Interviewer: A tryptophan on a helix of our target, a PDZ domain-containing protein from Planctomycetales, faces the second helix of a 64-residue minibinder.

The target sequence is: MTLDLDEGWKRQGDLSWRVSSWNLRKMTTGGLVLETADPARRRAARIDPDATALVVAYVGQYGEHAAGKEAGFLKDDLIVAFDGRKDLRSESELFAYALEERRPGERVSVTVLRDGREIELTLPMQR

The starting binder is: PSREERLQMVKAAMRAEMERMVRENPDISVYPVMDHGEKYKVENPDLARELDIFTTIMAYKLFN

The two are predicted to dock like this:
């Protein structure tokens, strides 16, 4: 079965999506919750409207959801590239890419902007 | 304690802590609540399925 994660079943950021997508975060981002950067944040970082700009809104603290914390991600990091892709515009698009193109056990490079600096971090793809 | 007794003790602790989290910060997002469910699963791996269900129920109750 091919997963269709385009925006999930809704894109409203409602409770149902936030709860139902919890395991996908473990599998793809090591437990990070990502939100699309608002226009002001995007302009300050000089990022095109169609380019990747995903803010780390929450960093998981426990179990396999702590993998992002252990990799060095912080709340408010701005993801600008994931596995070399700079065209993933939402958390859902990132989920779809990682699930389709990567497998558990692989590691992906992630570029974040933090305090005006680019930092390269690595996330494990998990089961 | 029996597996069922342990499950009820864990669920009671989870409920109390999750309710406290929301009470102390009315603007809290659902993410810390879901993450706290992971804490209990790590501590009680044999209860993981039941705790996943319970965490989901608590998230909907507390944020609905």
């Amino acid at each position: 079965m091919t997963l269709d994660l385009d925006e999930g079943w809704k894109r409203q950021g409602d409770l149902s999506w936030r709860v139902s997508s919890w395991n996908l975060r473990k599998m793809t981002t090591g437990g990070l919750v990502l939100e699309t950067a608002d226009p002001a944040r995007r302009r300050a970082a000089r990022i095109d409207p169609d380019a990747t700009a995903l803010v780390v809104a929450y960093v998981g603290q426990y179990g396999e959801h702590a993998a992002g914390k252990e990799a060095g991600f912080l709340k408010d990091d701005l993801i600008v590239a994931f596995d070399g892709r700079k065209d993933l515009r939402s958390e859902s698009e990132l989920f779809a890419y990682a699930l389709e193109e990567r497998r558990p056990g692989e590691r992906v490079s992630v570029t974040v902007l933090r305090d005006g600096r680019e930092i390269e971090l690595t996330l494990p793809m998990q089961r | 304690p029996s597996r069922e007794e342990r499950l009820q003790m864990v669920k009671a602790a989870m409920r109390a802590e999750m309710e406290r989290m929301v009470r102390e910060n009315p603007d809290i997002s659902v993410y810390p609540v879901m993450d706290h469910g992971e804490k209990y699963k790590v501590e009680n791996p044999d209860l993981a399925r039941e705790l996943d269900i319970f965490t989901t129920i608590m998230a909907y109750k507390l944020f609905n």

How do they meet?

Designer: That tryptophan, W22, touches binder M34, D35 and E38. The binder's second helix also reaches target Y58 and the loop from G60 to Y62, while its third lies against target L15, S16 and V19. All structures and changes in binding here are computed predictions, with nothing measured at the bench.

Interviewer: Each round alters the incumbent, the best design so far. What does the swap R49E do?

Designer: It gives a far poorer predicted binder. R49, on the binder's third helix, has no stable target contact, yet reversing its charge leaves no reliably placed complex. The contacts don't explain why.

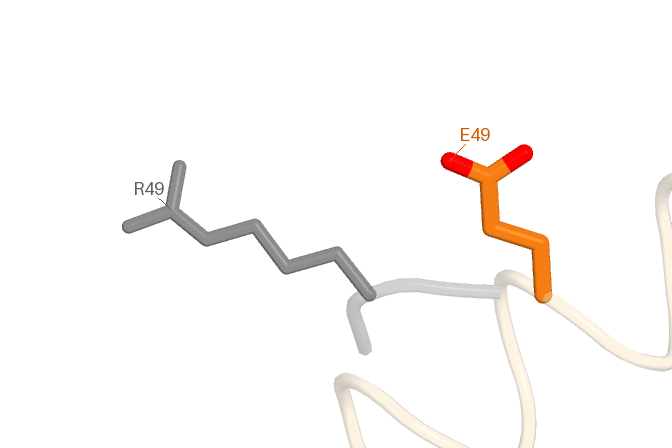
R49E overlaid on the incumbent's pose, old side chain gray and new orange, with no target residue (otherwise blue) near enough to draw. Each close-up shows one of several predicted models, with close polar atoms joined by dashes; the discussion ignores those that don't recur across predictions.

Interviewer: And K39L, on the second helix?

Designer: That is a much poorer predicted binder too. The lysine rests against target Y62, and with leucine the binder finds no settled position. A long, charged side chain may suit that loop better than a branched hydrocarbon.

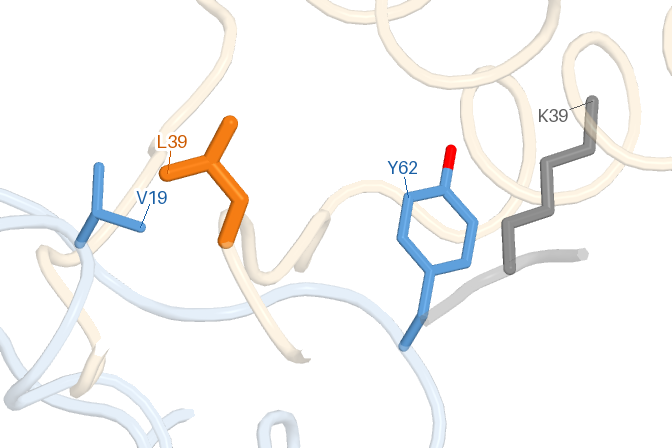
K39L overlaid on the incumbent's pose, with target V19 and Y62.

Interviewer: What about E38R+F63H?

Designer: The pair makes a far poorer predicted binder, its placement uncertain. Binder E38 normally hydrogen-bonds to target W22 and touches H65, while binder F63 covers target L15. Arginine cannot accept a hydrogen bond from tryptophan, but either swap could be responsible.

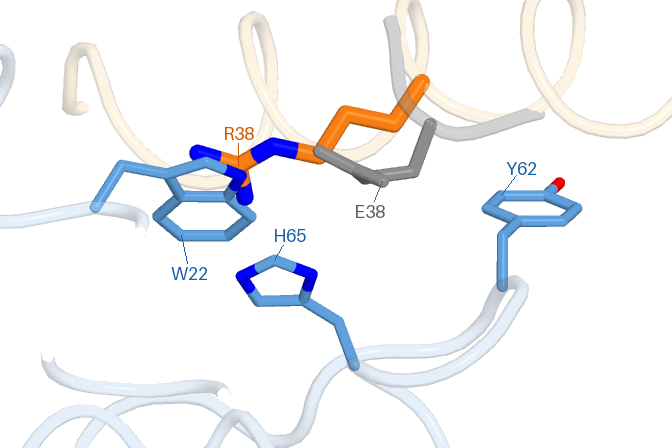
E38R overlaid on the incumbent's pose, with target W22, Y62 and H65.

Interviewer: How does A13E fare, on the first helix?

Designer: It is a better predicted binder and becomes the incumbent. Neither alanine nor glutamate keeps contact with the target here. Elsewhere, binder Y31 gains packing against target W22 and R25, plus a hydrogen bond to R25, so the benefit may be indirect.

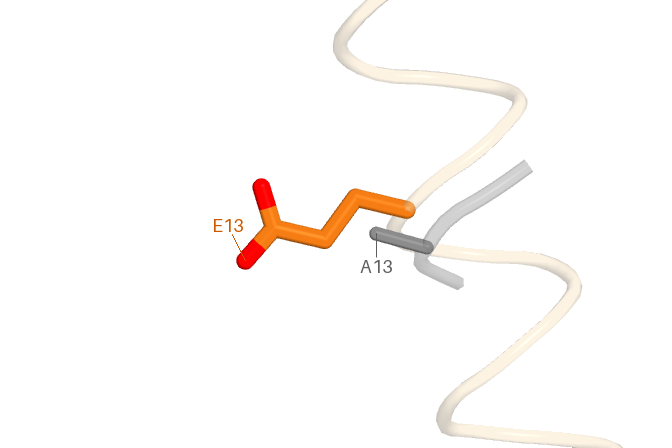
A13E, with no target residue near enough to draw.

Interviewer: What comes of P32I?

Designer: A much poorer predicted binder. Proline sits early in the second helix against target Y58, and the isoleucine variant has no dependable pose. The rigid ring may shape this turn as well as fit the tyrosine.

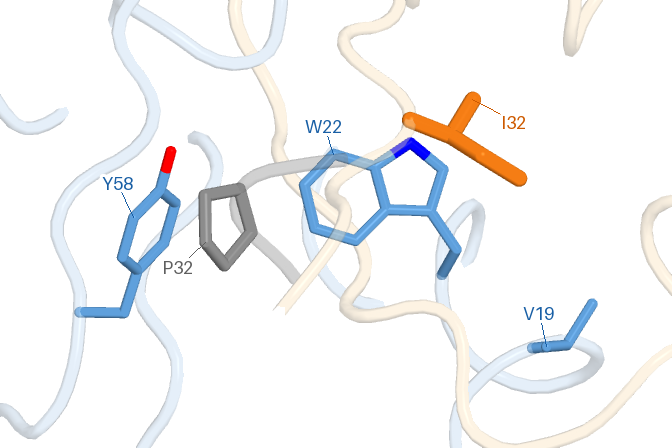
P32I overlaid on the incumbent's pose, with target V19, W22 and Y58.

Interviewer: And D52E+Y60F, both on the third helix?

Designer: Together they make a better predicted binder, and both carry forward. Glutamate, one carbon longer, hydrogen-bonds to target N23, where aspartate has no lasting contact. Phenylalanine keeps tyrosine's contacts with target L15, S16 and V19, and shedding the hydroxyl may suit that mostly nonpolar patch. Neither swap can take sole credit.

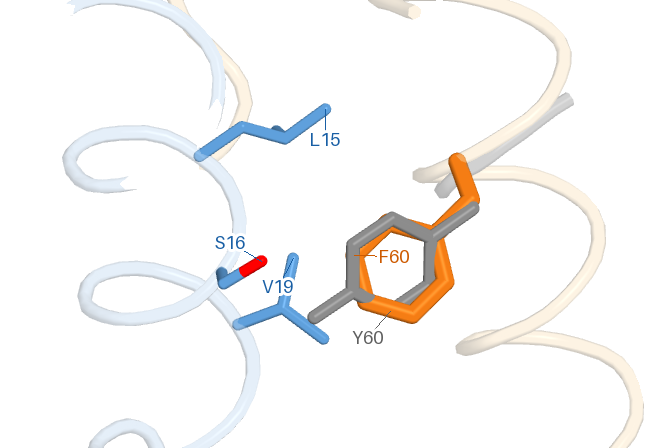
Y60F beside target L15, S16 and V19.

Interviewer: What happens with E52Q+A59G?

Designer: The result is a far poorer predicted binder. Glutamine loses the bond to target N23. Alanine only grazes target L15 and V19, and glycine just V19, but glycine may also loosen the helix. Other contacts shift: binder D35 loses a hydrogen bond to target Y62's backbone, binder E38 stops packing against target W22, and binder F60 trades target L15 for S20. Binder Y31 gains a hydrogen bond to target E35, apparently too little to compensate.

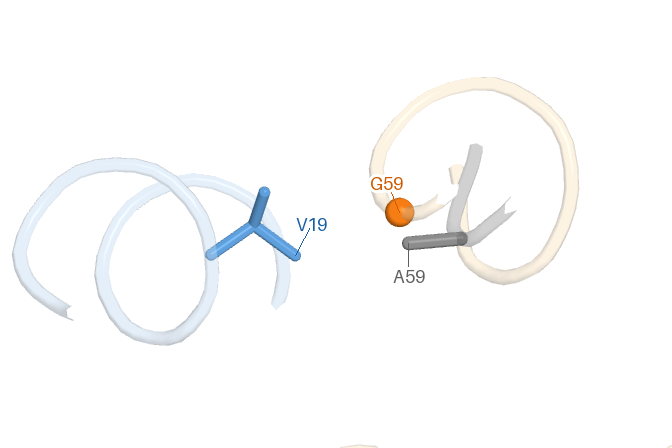
A59G beside target V19.

Interviewer: How about V30P+F60V?

Designer: It is a much poorer predicted binder, with no clear docking position. Binder V30 and F60 both touch target L15, from the second and third helices. Proline could distort the backbone and valine could underfill the ring's space, though this round cannot separate them.

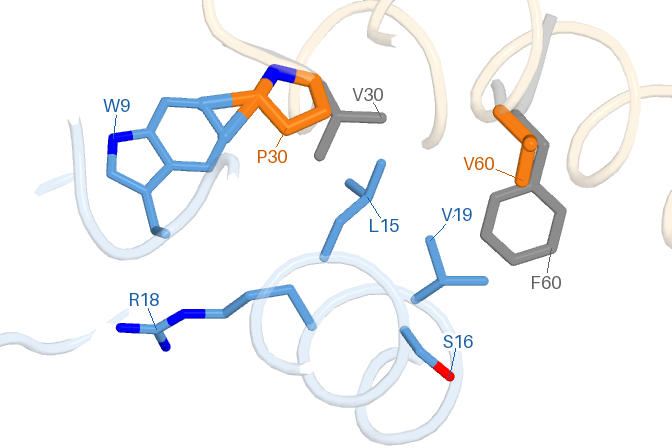
V30P+F60V with target W9, L15, S16, R18 and V19.

Interviewer: What does F63H do alone?

Designer: It yields a poorer predicted binder. Histidine still touches target L15, but a polar ring is probably a less suitable partner for leucine. The milder loss suggests E38R contributes to the earlier pair's result, although the incumbent has changed since.

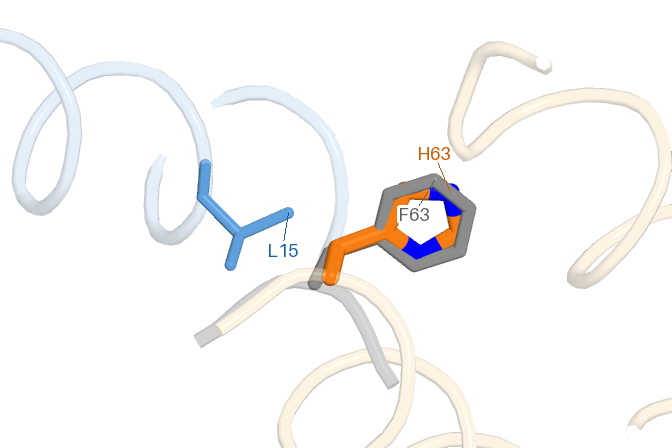
F63H beside target L15.

Interviewer: And I57E, on the third helix?

Designer: This is a far better predicted binder, and the new incumbent. Neither residue holds a contact with the target, so the interface offers no explanation. Glutamate might favor the binder's own fold or its overall charge, but that is conjecture.

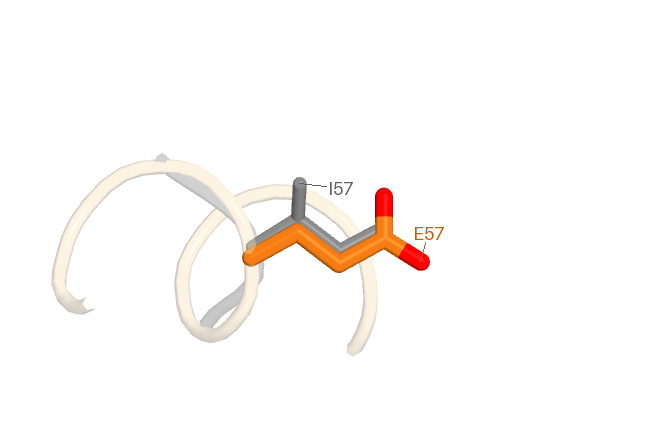
I57E, with no target residue near enough to draw.

Interviewer: What about N64T, at the binder's tail?

Designer: It is about equally good as a predicted binder, so the incumbent stays. Both small polar side chains merely brush target L15, which fits the lack of change.

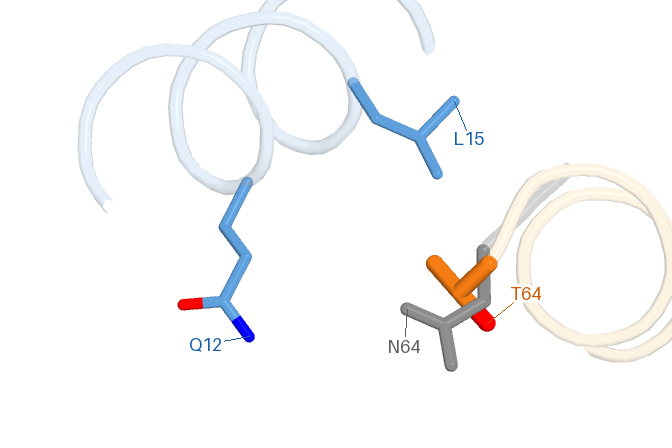
N64T with target Q12 and L15.

Interviewer: How does D35N+N64L turn out?

Designer: As a far poorer predicted binder. Binder D35 lies against target W22, Y58, G60 and Q61, hydrogen-bonding to Y58 and the backbones of Q61 and Y62. Asparagine loses the G60 contact and the Y62 bond, while leucine gains packing against target Q12 and L15. A carboxylate, with two accepting oxygens, plausibly suits the loop's backbone better, though the leucine may share the blame.

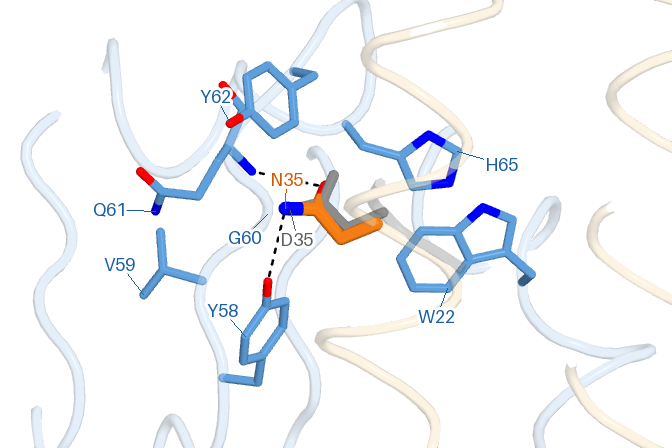
D35N among target W22, Y58, G60, Q61 and Y62.

Interviewer: And D35K by itself?

Designer: That single swap makes a much poorer predicted binder, lacking any trustworthy pose. Lysine is longer, positive and unable to accept hydrogen bonds, so it presumably cannot replace aspartate against the target's loop.

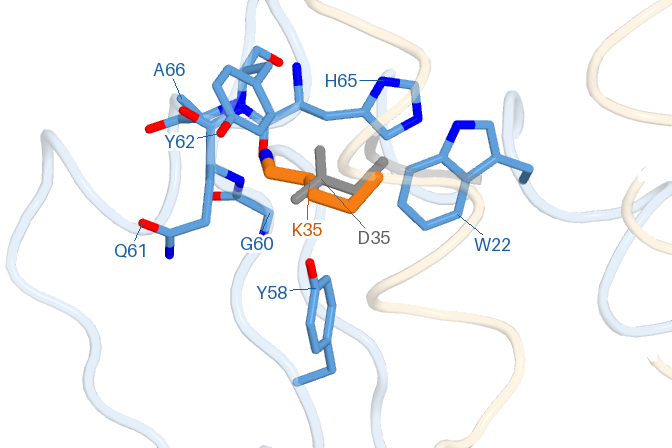
D35K overlaid on the incumbent's pose, with target W22, Y58, Q61 and Y62.

Interviewer: What follows from M34P+N64I?

Designer: A far poorer predicted binder, again without a settled placement. Binder M34 spans target V19 and W22, whereas the tail only skims target L15. Proline removes methionine's reach and may disrupt the second helix, making it the likelier cause, though unproven.

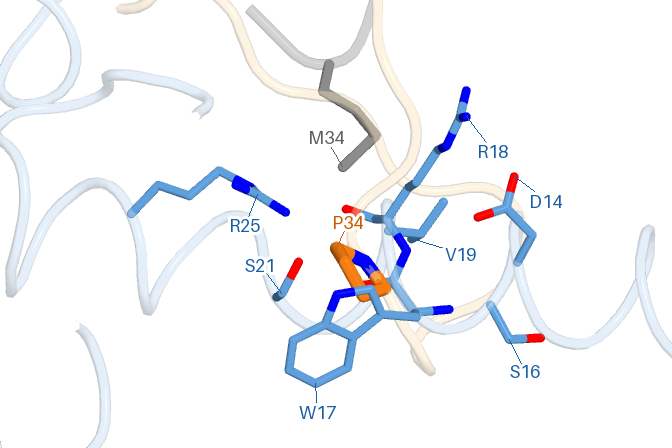
M34P overlaid on the incumbent's pose, with target residues including R18, V19 and R25.

Interviewer: And M34F+E38S?

Designer: This round produces a much poorer predicted binder. Phenylalanine retains target V19 and W22 and adds R18. Serine keeps only target Y62, giving up H65 and both the packing and hydrogen bond with W22. Binder F60 also loses target S16. Serine is probably too short, and the rigid ring may fit less well than flexible methionine.

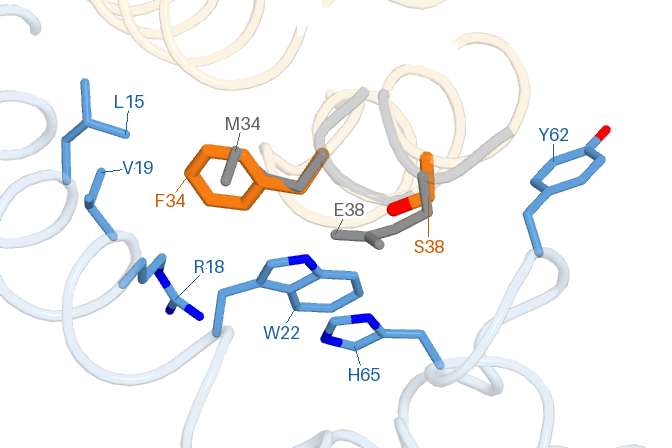
M34F+E38S with target L15, R18, V19, W22, Y62 and H65.

Interviewer: What does K39F+F60K give?

Designer: A far poorer predicted binder that cannot be placed with confidence. The incumbent sets its lysine against target Y62 and its phenylalanine against target L15, S16 and V19. Exchanging them would bring a charge to that greasy patch, a likely cost, although losing binder K39 could matter too.

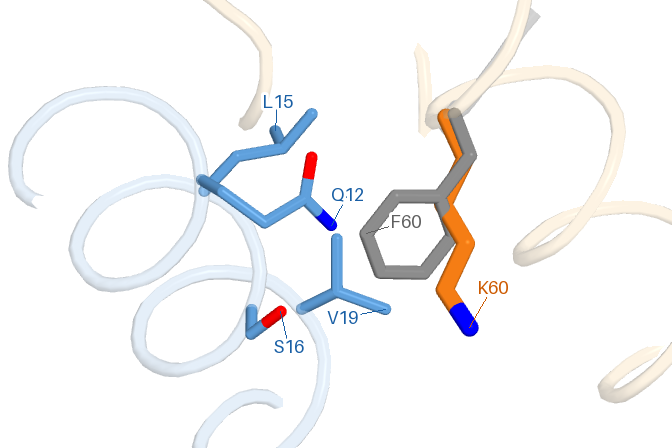
F60K overlaid on the incumbent's pose, with target Q12, L15, S16 and V19.

Interviewer: How about D35Y+F60V?

Designer: These swaps also make a much poorer predicted binder, with no convincing pose. Tyrosine is probably too bulky for aspartate's niche beside target Q61 and Y62, and valine offers less surface to target L15 and V19. Their separate effects remain unknown.

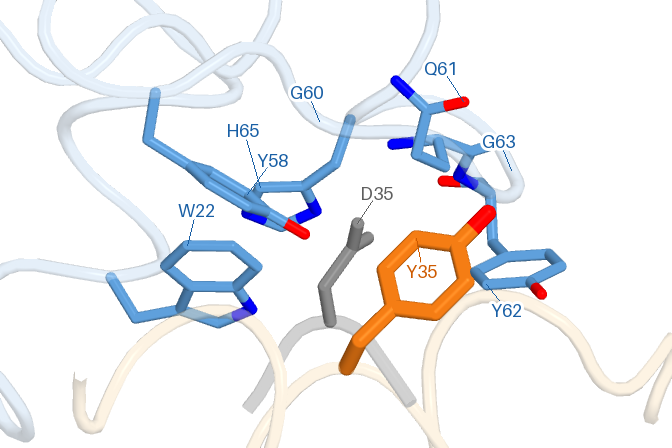
D35Y overlaid on the incumbent's pose, with target W22, Y58, Q61 and Y62.

Interviewer: Which design comes out best overall?

Designer: The one carrying A13E+D52E+I57E+Y60F, a far better predicted binder than the start, with a confidently modelled interface.

Its sequence is: PSREERLQMVKAEMRAEMERMVRENPDISVYPVMDHGEKYKVENPDLARELEIFTTEMAFKLFN

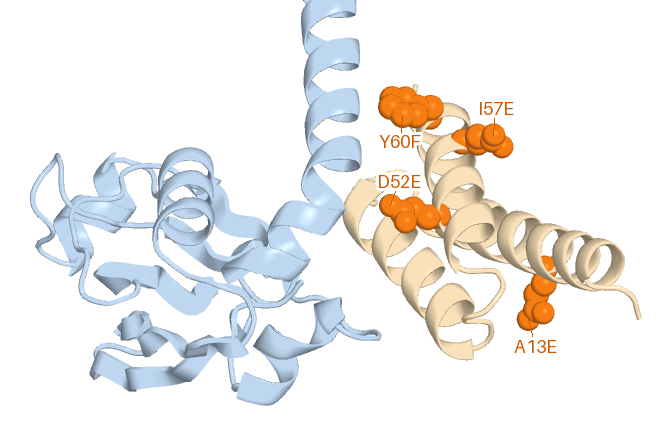
The final complex, target pale blue and binder pale orange, with side chains changed from the start as orange spheres.

Interviewer: So what does this target want from a binder?

Designer: On the binder's second helix, the predictions favor a short carboxylate at D35 for target Y58 and the adjoining loop's backbone, and a longer one at E38 for target W22. Around them, they favor keeping proline at 32, flexible methionine at 34 and lysine at 39, with binder Y31 reaching target R25.

On the third helix, they favor nonpolar rings at 60 and 63 over the target's L15 and V19 patch, and glutamate at 52 to reach target N23. The cases for binder positions 34, 38, 52 and 60 rest on paired swaps, and that for 31 on contacts alone.

Away from the interface, glutamate is favored at binder positions 13 and 57 but disfavored at 49, so adding negative charge is no general recipe. The predictions argue against reversing the interface carboxylates, putting polar side chains on the nonpolar patch and, more tentatively, introducing proline or glycine into the contacting helices.